# A nanobody against a TetR family transcriptional regulator

The surface that this nanobody covered on its target, a bacterial TetR family transcriptional regulator, was largely helical. It included a cluster of basic side chains, a short helix bearing aromatic rings, and a patch of aliphatic residues bordered by polar ones.

Target sequence: MTDSNTSRARPGLRERKKARTRATIQACAMRLFREQGYDATTIEQIIDAAEVSETTFFRYFPTKEDVVLHDDYDPMLIEAFQAQPPGMSPVSALRAAFAKVFEEMTAQQRAEQNDRIALSFAVPRLRAAMLDQISQAIRLLAGAMAERAGRRPDDFAVRTVAGAVVGAAMAVSAAVADDPDADLPALIDQAIAHLEPGLTL

Starting nanobody sequence: EVQLVESGGGLVQPGGSLTLSCAASGSISSIPFMAWYRQAPGKKRELVAGIVRKGYTEYMDSVKGRFTISRDNAKNSVYLQMNSLRAEDTAVYYCAAETPHFSFHNEYWGQGTLVTVSS

Predicted starting complex, target first:
Amino acid sequence: MTDSNTSRARPGLRERKKARTRATIQACAMRLFREQGYDATTIEQIIDAAEVSETTFFRYFPTKEDVVLHDDYDPMLIEAFQAQPPGMSPVSALRAAFAKVFEEMTAQQRAEQNDRIALSFAVPRLRAAMLDQISQAIRLLAGAMAERAGRRPDDFAVRTVAGAVVGAAMAVSAAVADDPDADLPALIDQAIAHLEPGLTL
Amino acid sequence: EVQLVESGGGLVQPGGSLTLSCAASGSISSIPFMAWYRQAPGKKRELVAGIVRKGYTEYMDSVKGRFTISRDNAKNSVYLQMNSLRAEDTAVYYCAAETPHFSFHNEYWGQGTLVTVSS
């Protein structure tokens, strides 16, 4: 219980156990996907390999696509963004937040993320599911930016900036999908830096 | 966001039965996991029963065979049927929903309903 009692930035024991369970299921699933392909792998096979119940699996992953698309680092990014000094522009704060999240990832965690990105682009069903998430990602980021800036959640300028950022992230993801050795942290930093001076293109 | 309101708690004799209800403010059809938790005085809150959208259920060992969780998406409600109640079942019972929002795992909780099992 020491970690839950010593830091406000650290999740409690309950949340750490959930994250560990999600990570175990994802790791088992990605191994099976590599060995036999995405379409050929059933949820039952993943459940058996991860040694969890159907209830546990569907609690965390409502669909098979969610096993690939779920990214525990997205909540960390939003938290890091909100924690940036209040005087920073939204884009500058986001760039700093990305840097912080990637700094906390191990090399293995970064490689696992690249693998999930690559699979998401390789499989038509995953590409479709990823597209369904884009508008949700824009709304989430716009909400976080609006809150930080003291603006309305539906502010068009805020939504536009969030949309541009999500678009840049998709471009980075496409580059990662094309190159298994891509340096995701470097690419996302470059993409956000391109946006930071405004829309001078 | 979903609001959850529990009802059905009360005083019951050992061996008795009670049905708890949890009404949601909106559709629960897309909510992956609904659950009942309980917390006795001085104890940690513990998962009693959970049910996923597809209907699979999970129970703590001490309530298996006595408690049944169900969900009715048409009524936006979750139920806990509690049979063969024991003194150790005395607690405040909370309804909970776990919903993904993009990559987030949000939790929503009701205010709780007290169940007292005593002579």
């Amino acid at each position: 219980m020491t970690d839950s009692n010593t830091s406000r930035a650290r999740p409690g024991l309950r949340e750490r156990k959930k994250a560990r369970t999600r990570a175990t299921i994802q790791a088992c699933a990605m191994r099976l996907f590599r060995e036999q392909g995405y379409d050929a792998t059933t949820i039952e096979q993943i459940i058996d390999a991860a040694e969890v119940s159907e209830t546990t699996f569907f609690r965390y992953f409502p669909t098979k696509e969610d096993v690939v698309l779920h990214d525990d680092y997205d909540p960390m990014l939003i938290e890091a963004f909100q924690a940036q000094p209040p005087g920073m522009s939204p884009v500058s704060a986001l760039r700093a937040a990305f840097a912080k999240v990637f700094e906390e990832m191990t090399a293995q965690q970064r490689a696992e993320q690249n693998d999930r990105i690559a699979l998401s682009f390789a499989v038509p069903r995953l590409r479709a599911a990823m597209l369904d998430q884009i508008s949700q990602a824009i709304r989430l980021l716009a909400g976080a930016m609006a809150e930080r800036a003291g603006r309305r959640p539906d502010d068009f300028a805020v939504r536009t900036v969030a949309g541009a950022v999500v678009g840049a992230a998709m471009a980075v993801s496409a580059a990662v999908a094309d190159d298994p050795d891509a340096d995701l942290p470097a690419l996302i930093d470059q993409a956000i830096a391109h946006l930071e001076p405004g829309l001078t293109l | 966001e979903v609001q959850l309101v529990e009802s059905g708690g009360g005083l019951v004799q050992p061996g008795g039965s009670l049905t708890l209800s949890c009404a949601a403010s909106g559709s629960i059809s897309s909510i992956p996991f609904m659950a009942w938790y309980r917390q006795a005085p001085g104890k940690k809150r513990e998962l009693v029963a959970g049910i996923v959208r597809k209907g699979y259920t999970e129970y703590m060992d001490s309530v298996k065979g006595r408690f049944t969780i169900s969900r009715d998406n048409a009524k936006n409600s979750v139920y806990l049927q509690m049979n063969s109640l024991r003194a150790e079942d005395t607690a405040v019972y909370y309804c909970a929903a776990e919903t993904p929002h993009f990559s987030f795992h949000n939790e929503y909780w009701g205010q709780g309903t007290l169940v007292t099992v005593s002579s």

Residues are numbered sequentially along each chain, without an antibody numbering scheme. Every structure and every gain, loss or tie described here was estimated by computation, not measured.

At the start, the binder's CDR1 and CDR2 loops lay against the target from Glu54 to Pro62. CDR3 reached both the basic cluster of target Arg14, Lys18 and Arg59 and the patch around target Leu140. Each variant was made from the best design so far and compared with it.

## The aromatic helix and the Leu140 patch

Pro32Asn + His101Tyr came out ahead in the prediction. In CDR1, proline had rested on target Pro62, whereas asparagine hydrogen bonded to the backbone of target Phe58. In CDR3, histidine had only grazed target Leu140, while the larger tyrosine packed against it and Gln136. Binder Val52 lost contact with target Thr55. Either edit could have supplied the gain, and both were carried forward.

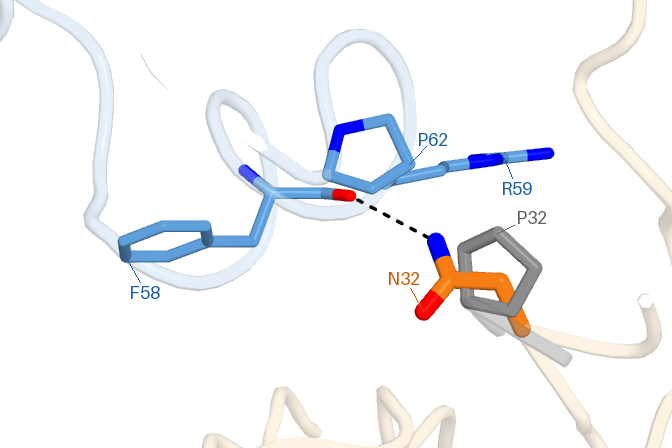
Pro32Asn, with the old side chain in gray, the new one in orange, and target Phe58, Arg59 and Pro62 in blue. Only one of the repeated predictions is pictured each time, with dashes for its possible hydrogen bonds; a bond that most other predictions lack is treated as absent in the text.

Lys54Arg, in CDR2, was predicted to be neutral and was not kept. Both residues lay against target Phe58, suggesting that either long, basic side chain could cover the ring.

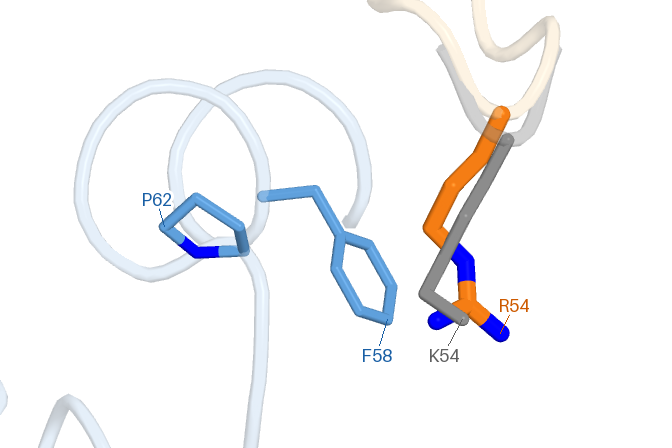
Lys54Arg beside target Phe58 and Pro62.

With Glu98Asp + Ser103Pro in CDR3, computed binding went down. The shorter aspartate retained the salt bridge to target Arg59 but lost that to Lys18. Serine had skimmed target His70, Asp71 and Pro75, whereas proline met Gln136 and Leu140 in a shifted pose. Binder Tyr101 left that patch for target Arg22 and His70. The effects of the edits could not be separated, and both were dropped.

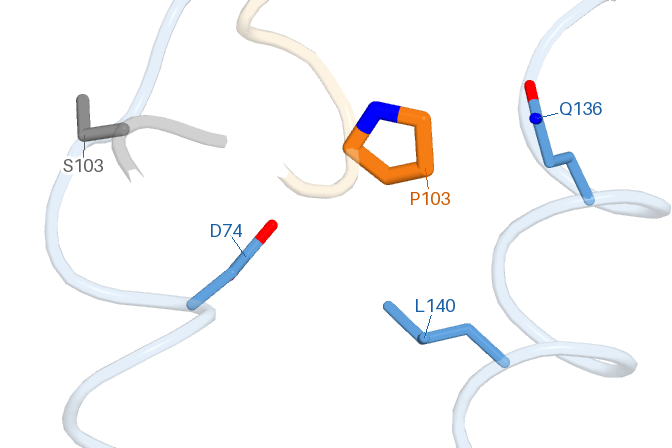
Ser103Pro with target Asp74, Gln136 and Leu140, the old binder superimposed on the new pose.

## CDR1 and CDR2 along target Thr55 to Arg59

Thr57Gln left computed binding about level and was not adopted. This CDR2 position hydrogen bonded to target Thr55 through its backbone, and the bond survived the change of side chain.

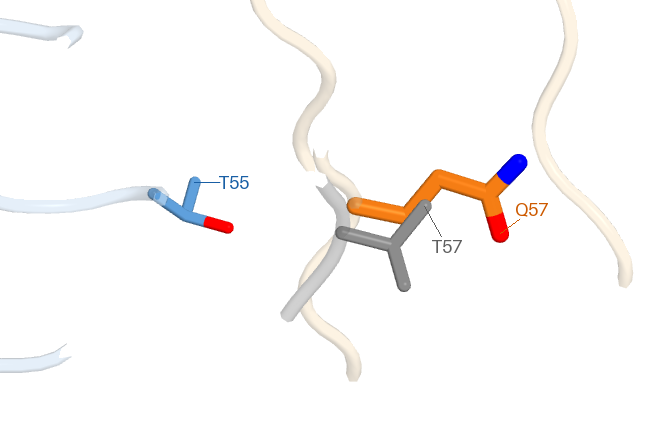
Thr57Gln next to target Thr55.

Phe33Asp was predicted to destabilize the complex severely. The CDR1 phenylalanine had packed on target Arg59, and aromatic rings generally suit arginine's flat, charged group. An acid might also seem a good partner, but the variant could not be placed reliably on the target, leaving its contacts unknown. Phenylalanine stayed.

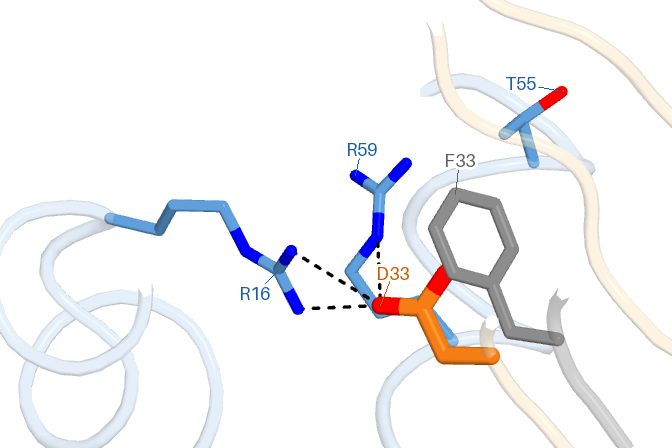
Phe33Asp with target Arg16, Thr55 and Arg59.

Val52Tyr came out far behind in the prediction and was discarded. Valine in CDR2 had nestled against target Phe58 and Arg59, while the tyrosine variant yielded no trustworthy binding arrangement. The ring was plausibly too bulky for that space.

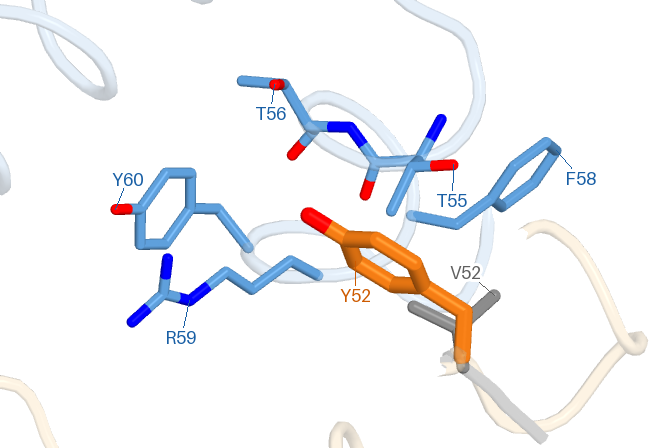
Val52Tyr overlaid on the earlier design's pose, with target Thr55, Phe58, Arg59 and Tyr60.

## CDR3 and the contact at target Thr55

Computed binding went up with Phe102Leu. The CDR3 phenylalanine had packed against target Gln133, Gln136 and Leu140, and leucine kept these partners while adding Ala137. Its branched side chain may have fitted the helix surface more closely than a flat ring. The edit joined the best design so far.

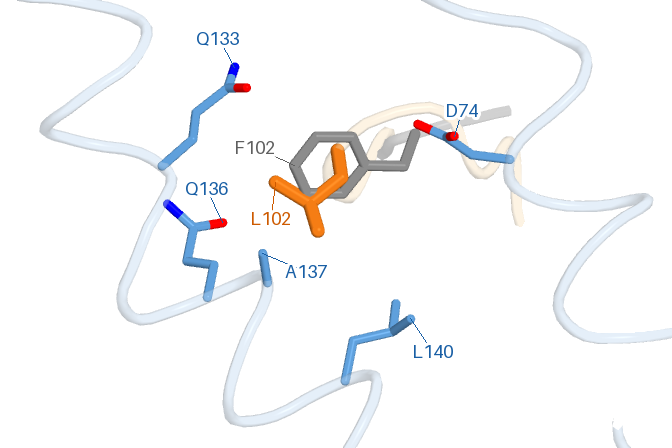
Phe102Leu among target Gln133, Gln136, Ala137 and Leu140.

His105Arg, also in CDR3, was expected to hurt and was set aside. Histidine had lightly touched target Arg59 and Tyr60, but arginine found no lasting partner, and the binder shifted. Binder Tyr101 lost target Leu140, and binder Leu102 exchanged target Gln136 and Ala137 for Asp74. This disturbance apparently outweighed a new salt bridge from binder Glu98 to target Arg14.

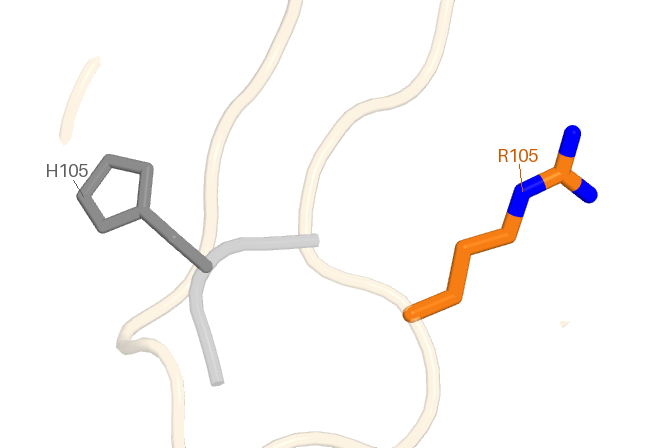
His105Arg, with the old binder superimposed on the new pose.

Thr57Asn made no appreciable difference to the prediction, so threonine remained. Like glutamine, asparagine preserved the CDR2 backbone hydrogen bond to target Thr55.

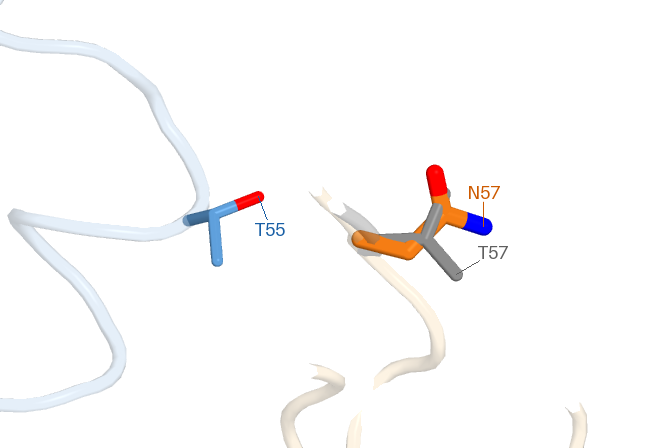
Thr57Asn next to target Thr55.

Pro100Ile was predicted to stabilize the complex and was carried forward. The CDR3 proline had scarcely reached target Pro62, whereas isoleucine packed against both Pro62 and Tyr60. Elsewhere, binder Tyr37 gained packing on target Arg14, and binder His105 on target Arg22 and His70. The larger hydrophobic side chain probably filled space, and removing proline's constraint may have let the loop settle.

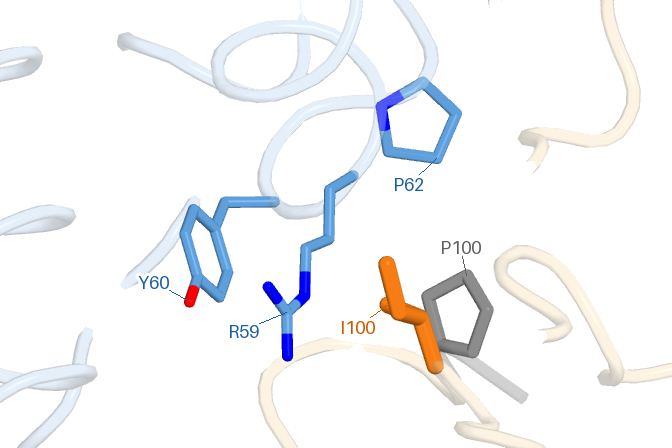
Pro100Ile with target Arg59, Tyr60 and Pro62.

## The basic cluster and its neighbors

Phe33Ile was predicted to be strongly deleterious and was not retained. Isoleucine still touched target Arg59, but binder Val52 lost its packing on that arginine, as did binder Tyr37 on target Arg14. Hydrophobicity alone seemed insufficient to replace the CDR1 ring.

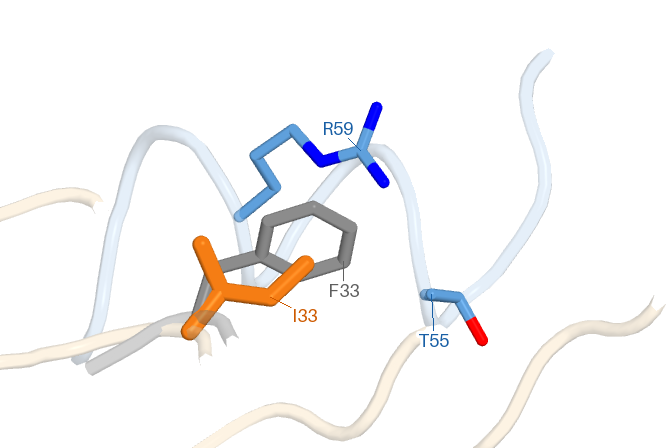
Phe33Ile beside target Thr55 and Arg59.

Tyr56His + Glu107Leu came out behind in the prediction, and neither edit was kept. In CDR2, histidine preserved tyrosine's packing on target Glu54, Thr55 and Phe58 and added a hydrogen bond to Glu54. In CDR3, glutamate had formed salt bridges with target Arg14 and Lys18, despite the like charge of nearby Glu15, while leucine merely brushed target Ser7. Lost charge pairing was the likelier cause, although no variant isolated it.

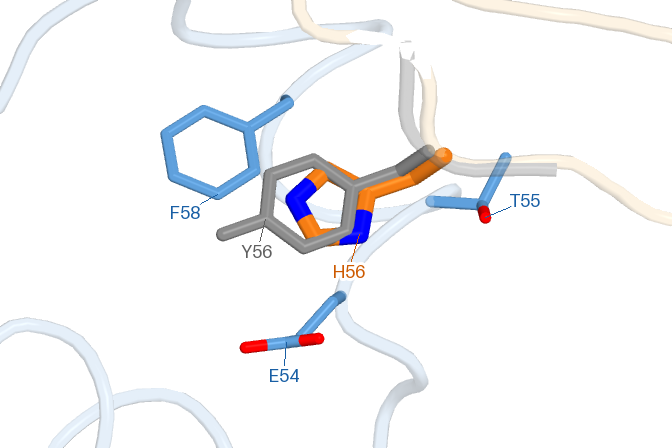
Tyr56His with target Glu54, Thr55 and Phe58.

For His105Tyr, computed binding held roughly steady. Histidine had packed on target Arg22, Tyr60 and His70. Tyrosine packed on Arg22 and Tyr60 and hydrogen bonded to His70 and the Tyr60 backbone. The new bonds may only have repaid the cost of displacing water, and histidine stayed in CDR3.

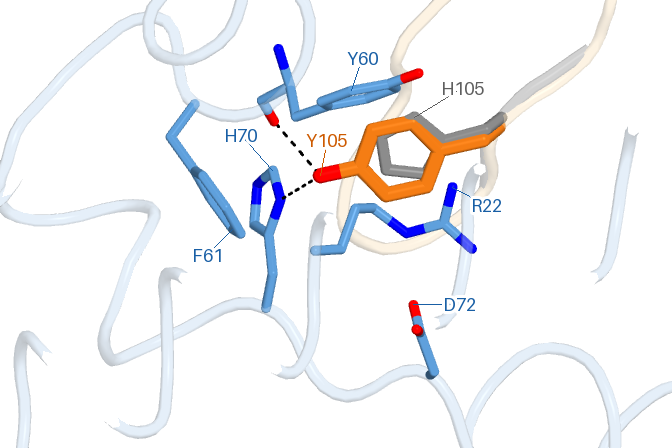
His105Tyr among target Arg22, Tyr60 and His70.

Phe33Glu + Glu58Tyr sent computed binding sharply down, and the pair was dropped. The CDR1 glutamate still packed on target Arg59 and added a salt bridge to it, but binder Glu98 lost its own bridge there. The CDR2 tyrosine touched target Thr55, as its predecessor had, and also Arg59. Binder Tyr56 gained a hydrogen bond to target Glu54, yet binder Val52 left target Phe58 and binder Thr57 lost its bond to target Thr55. The earlier edits at position 33 pointed to the missing ring, without excluding a cost from Glu58Tyr.

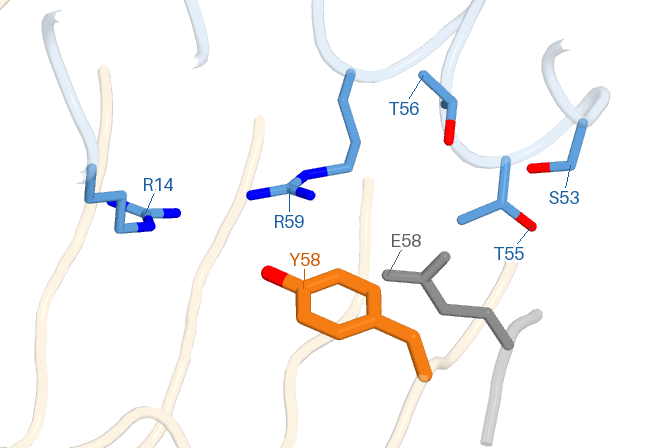
Glu58Tyr with target Arg14, Thr55 and Arg59.

Val52Gly was expected to hurt greatly, and valine stayed. Lacking a side chain, glycine gave up the CDR2 packing on target Phe58 and Arg59 and made no persistent contact. New hydrogen bonds from binder Tyr37 to target Arg59 and binder Tyr56 to target Glu54 did not compensate. Together with the tyrosine variant, this suggested a space that needed filling but allowed little bulk.

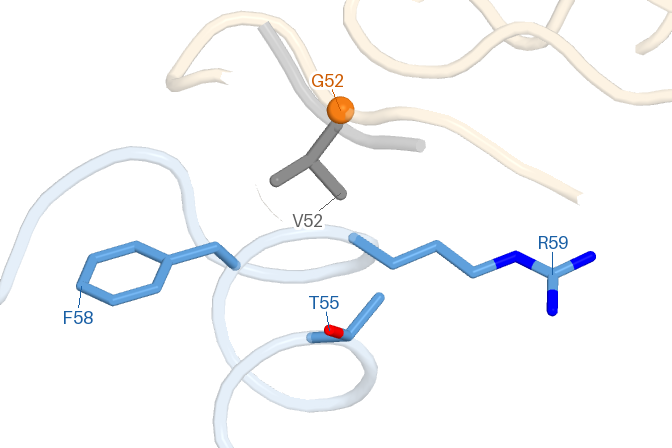
Val52Gly beside target Thr55, Phe58 and Arg59.

Thr57Gln, now tried in the design containing Leu102 and Ile100, was again predicted to be neutral and left out. The backbone hydrogen bond to target Thr55 persisted as before.

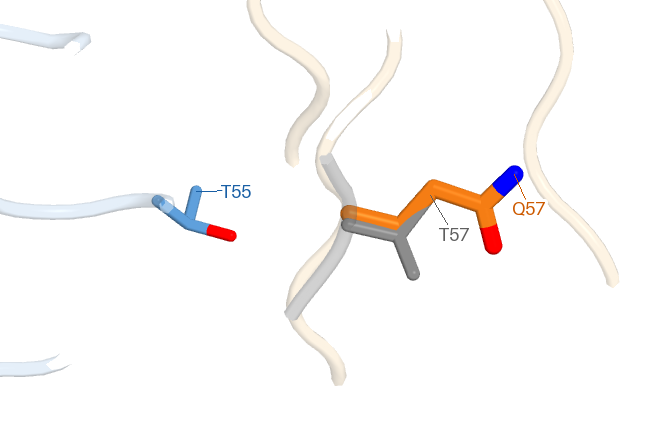
Thr57Gln with target Thr55.

Tyr56Thr came out about even in the prediction and was not adopted. Threonine kept the CDR2 contacts with target Glu54 and Thr55 but no longer reached Phe58, implying that this part of tyrosine's packing contributed little.

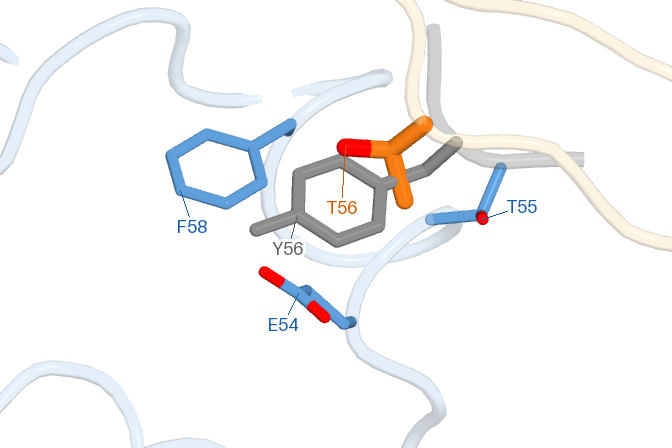
Tyr56Thr beside target Glu54, Thr55 and Phe58.

Glu98Gln was predicted to destabilize the complex, so glutamate remained in CDR3. Its salt bridges to target Lys18 and Arg59 gave way to a hydrogen bond with Arg59. Because glutamine is nearly the same size, the loss probably reflected the missing charge.

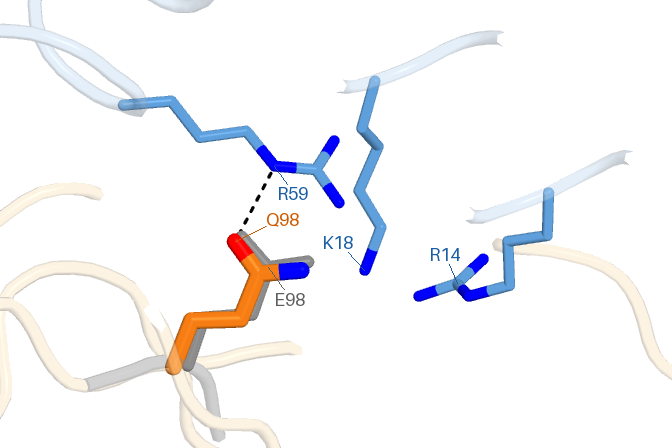
Glu98Gln with target Arg14, Lys18 and Arg59.

## The interface as a whole

The best design overall carried Pro32Asn + Pro100Ile + His101Tyr + Phe102Leu. It came out far ahead of the starting nanobody in the prediction, with a confidently modelled interface.

Final sequence: EVQLVESGGGLVQPGGSLTLSCAASGSISSINFMAWYRQAPGKKRELVAGIVRKGYTEYMDSVKGRFTISRDNAKNSVYLQMNSLRAEDTAVYYCAAETIYLSFHNEYWGQGTLVTVSS

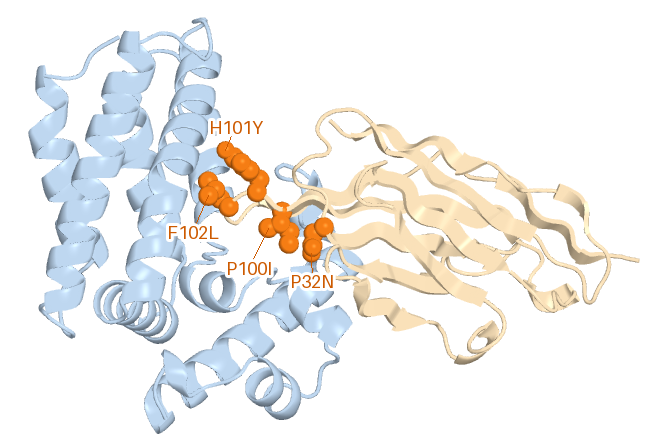
The whole final complex, with the target in pale blue, the binder in pale orange and side chains that differ from the start as orange spheres.

Around target Phe58 and Arg59, the predictions favored a phenylalanine ring at binder position 33 and a compact hydrophobic valine at 52. The basic cluster was best met by glutamate at binder position 98 and probably at 107. They also favored branched aliphatic residues in CDR3, with Ile100 against target Tyr60 and Pro62 and Leu102 on the target's Leu140 patch. Binder Asn32 and Tyr101 were supported only as a pair, while positions 54, 56 and 57 tolerated the single edits tried.

The changes to avoid, by the same predictions, were replacing the ring at binder position 33, greatly enlarging or removing the side chain at 52, neutralizing the CDR3 acids, and placing arginine at 105, where histidine or tyrosine served. Added hydrogen bonds or salt bridges did not rescue variants that lost central packing.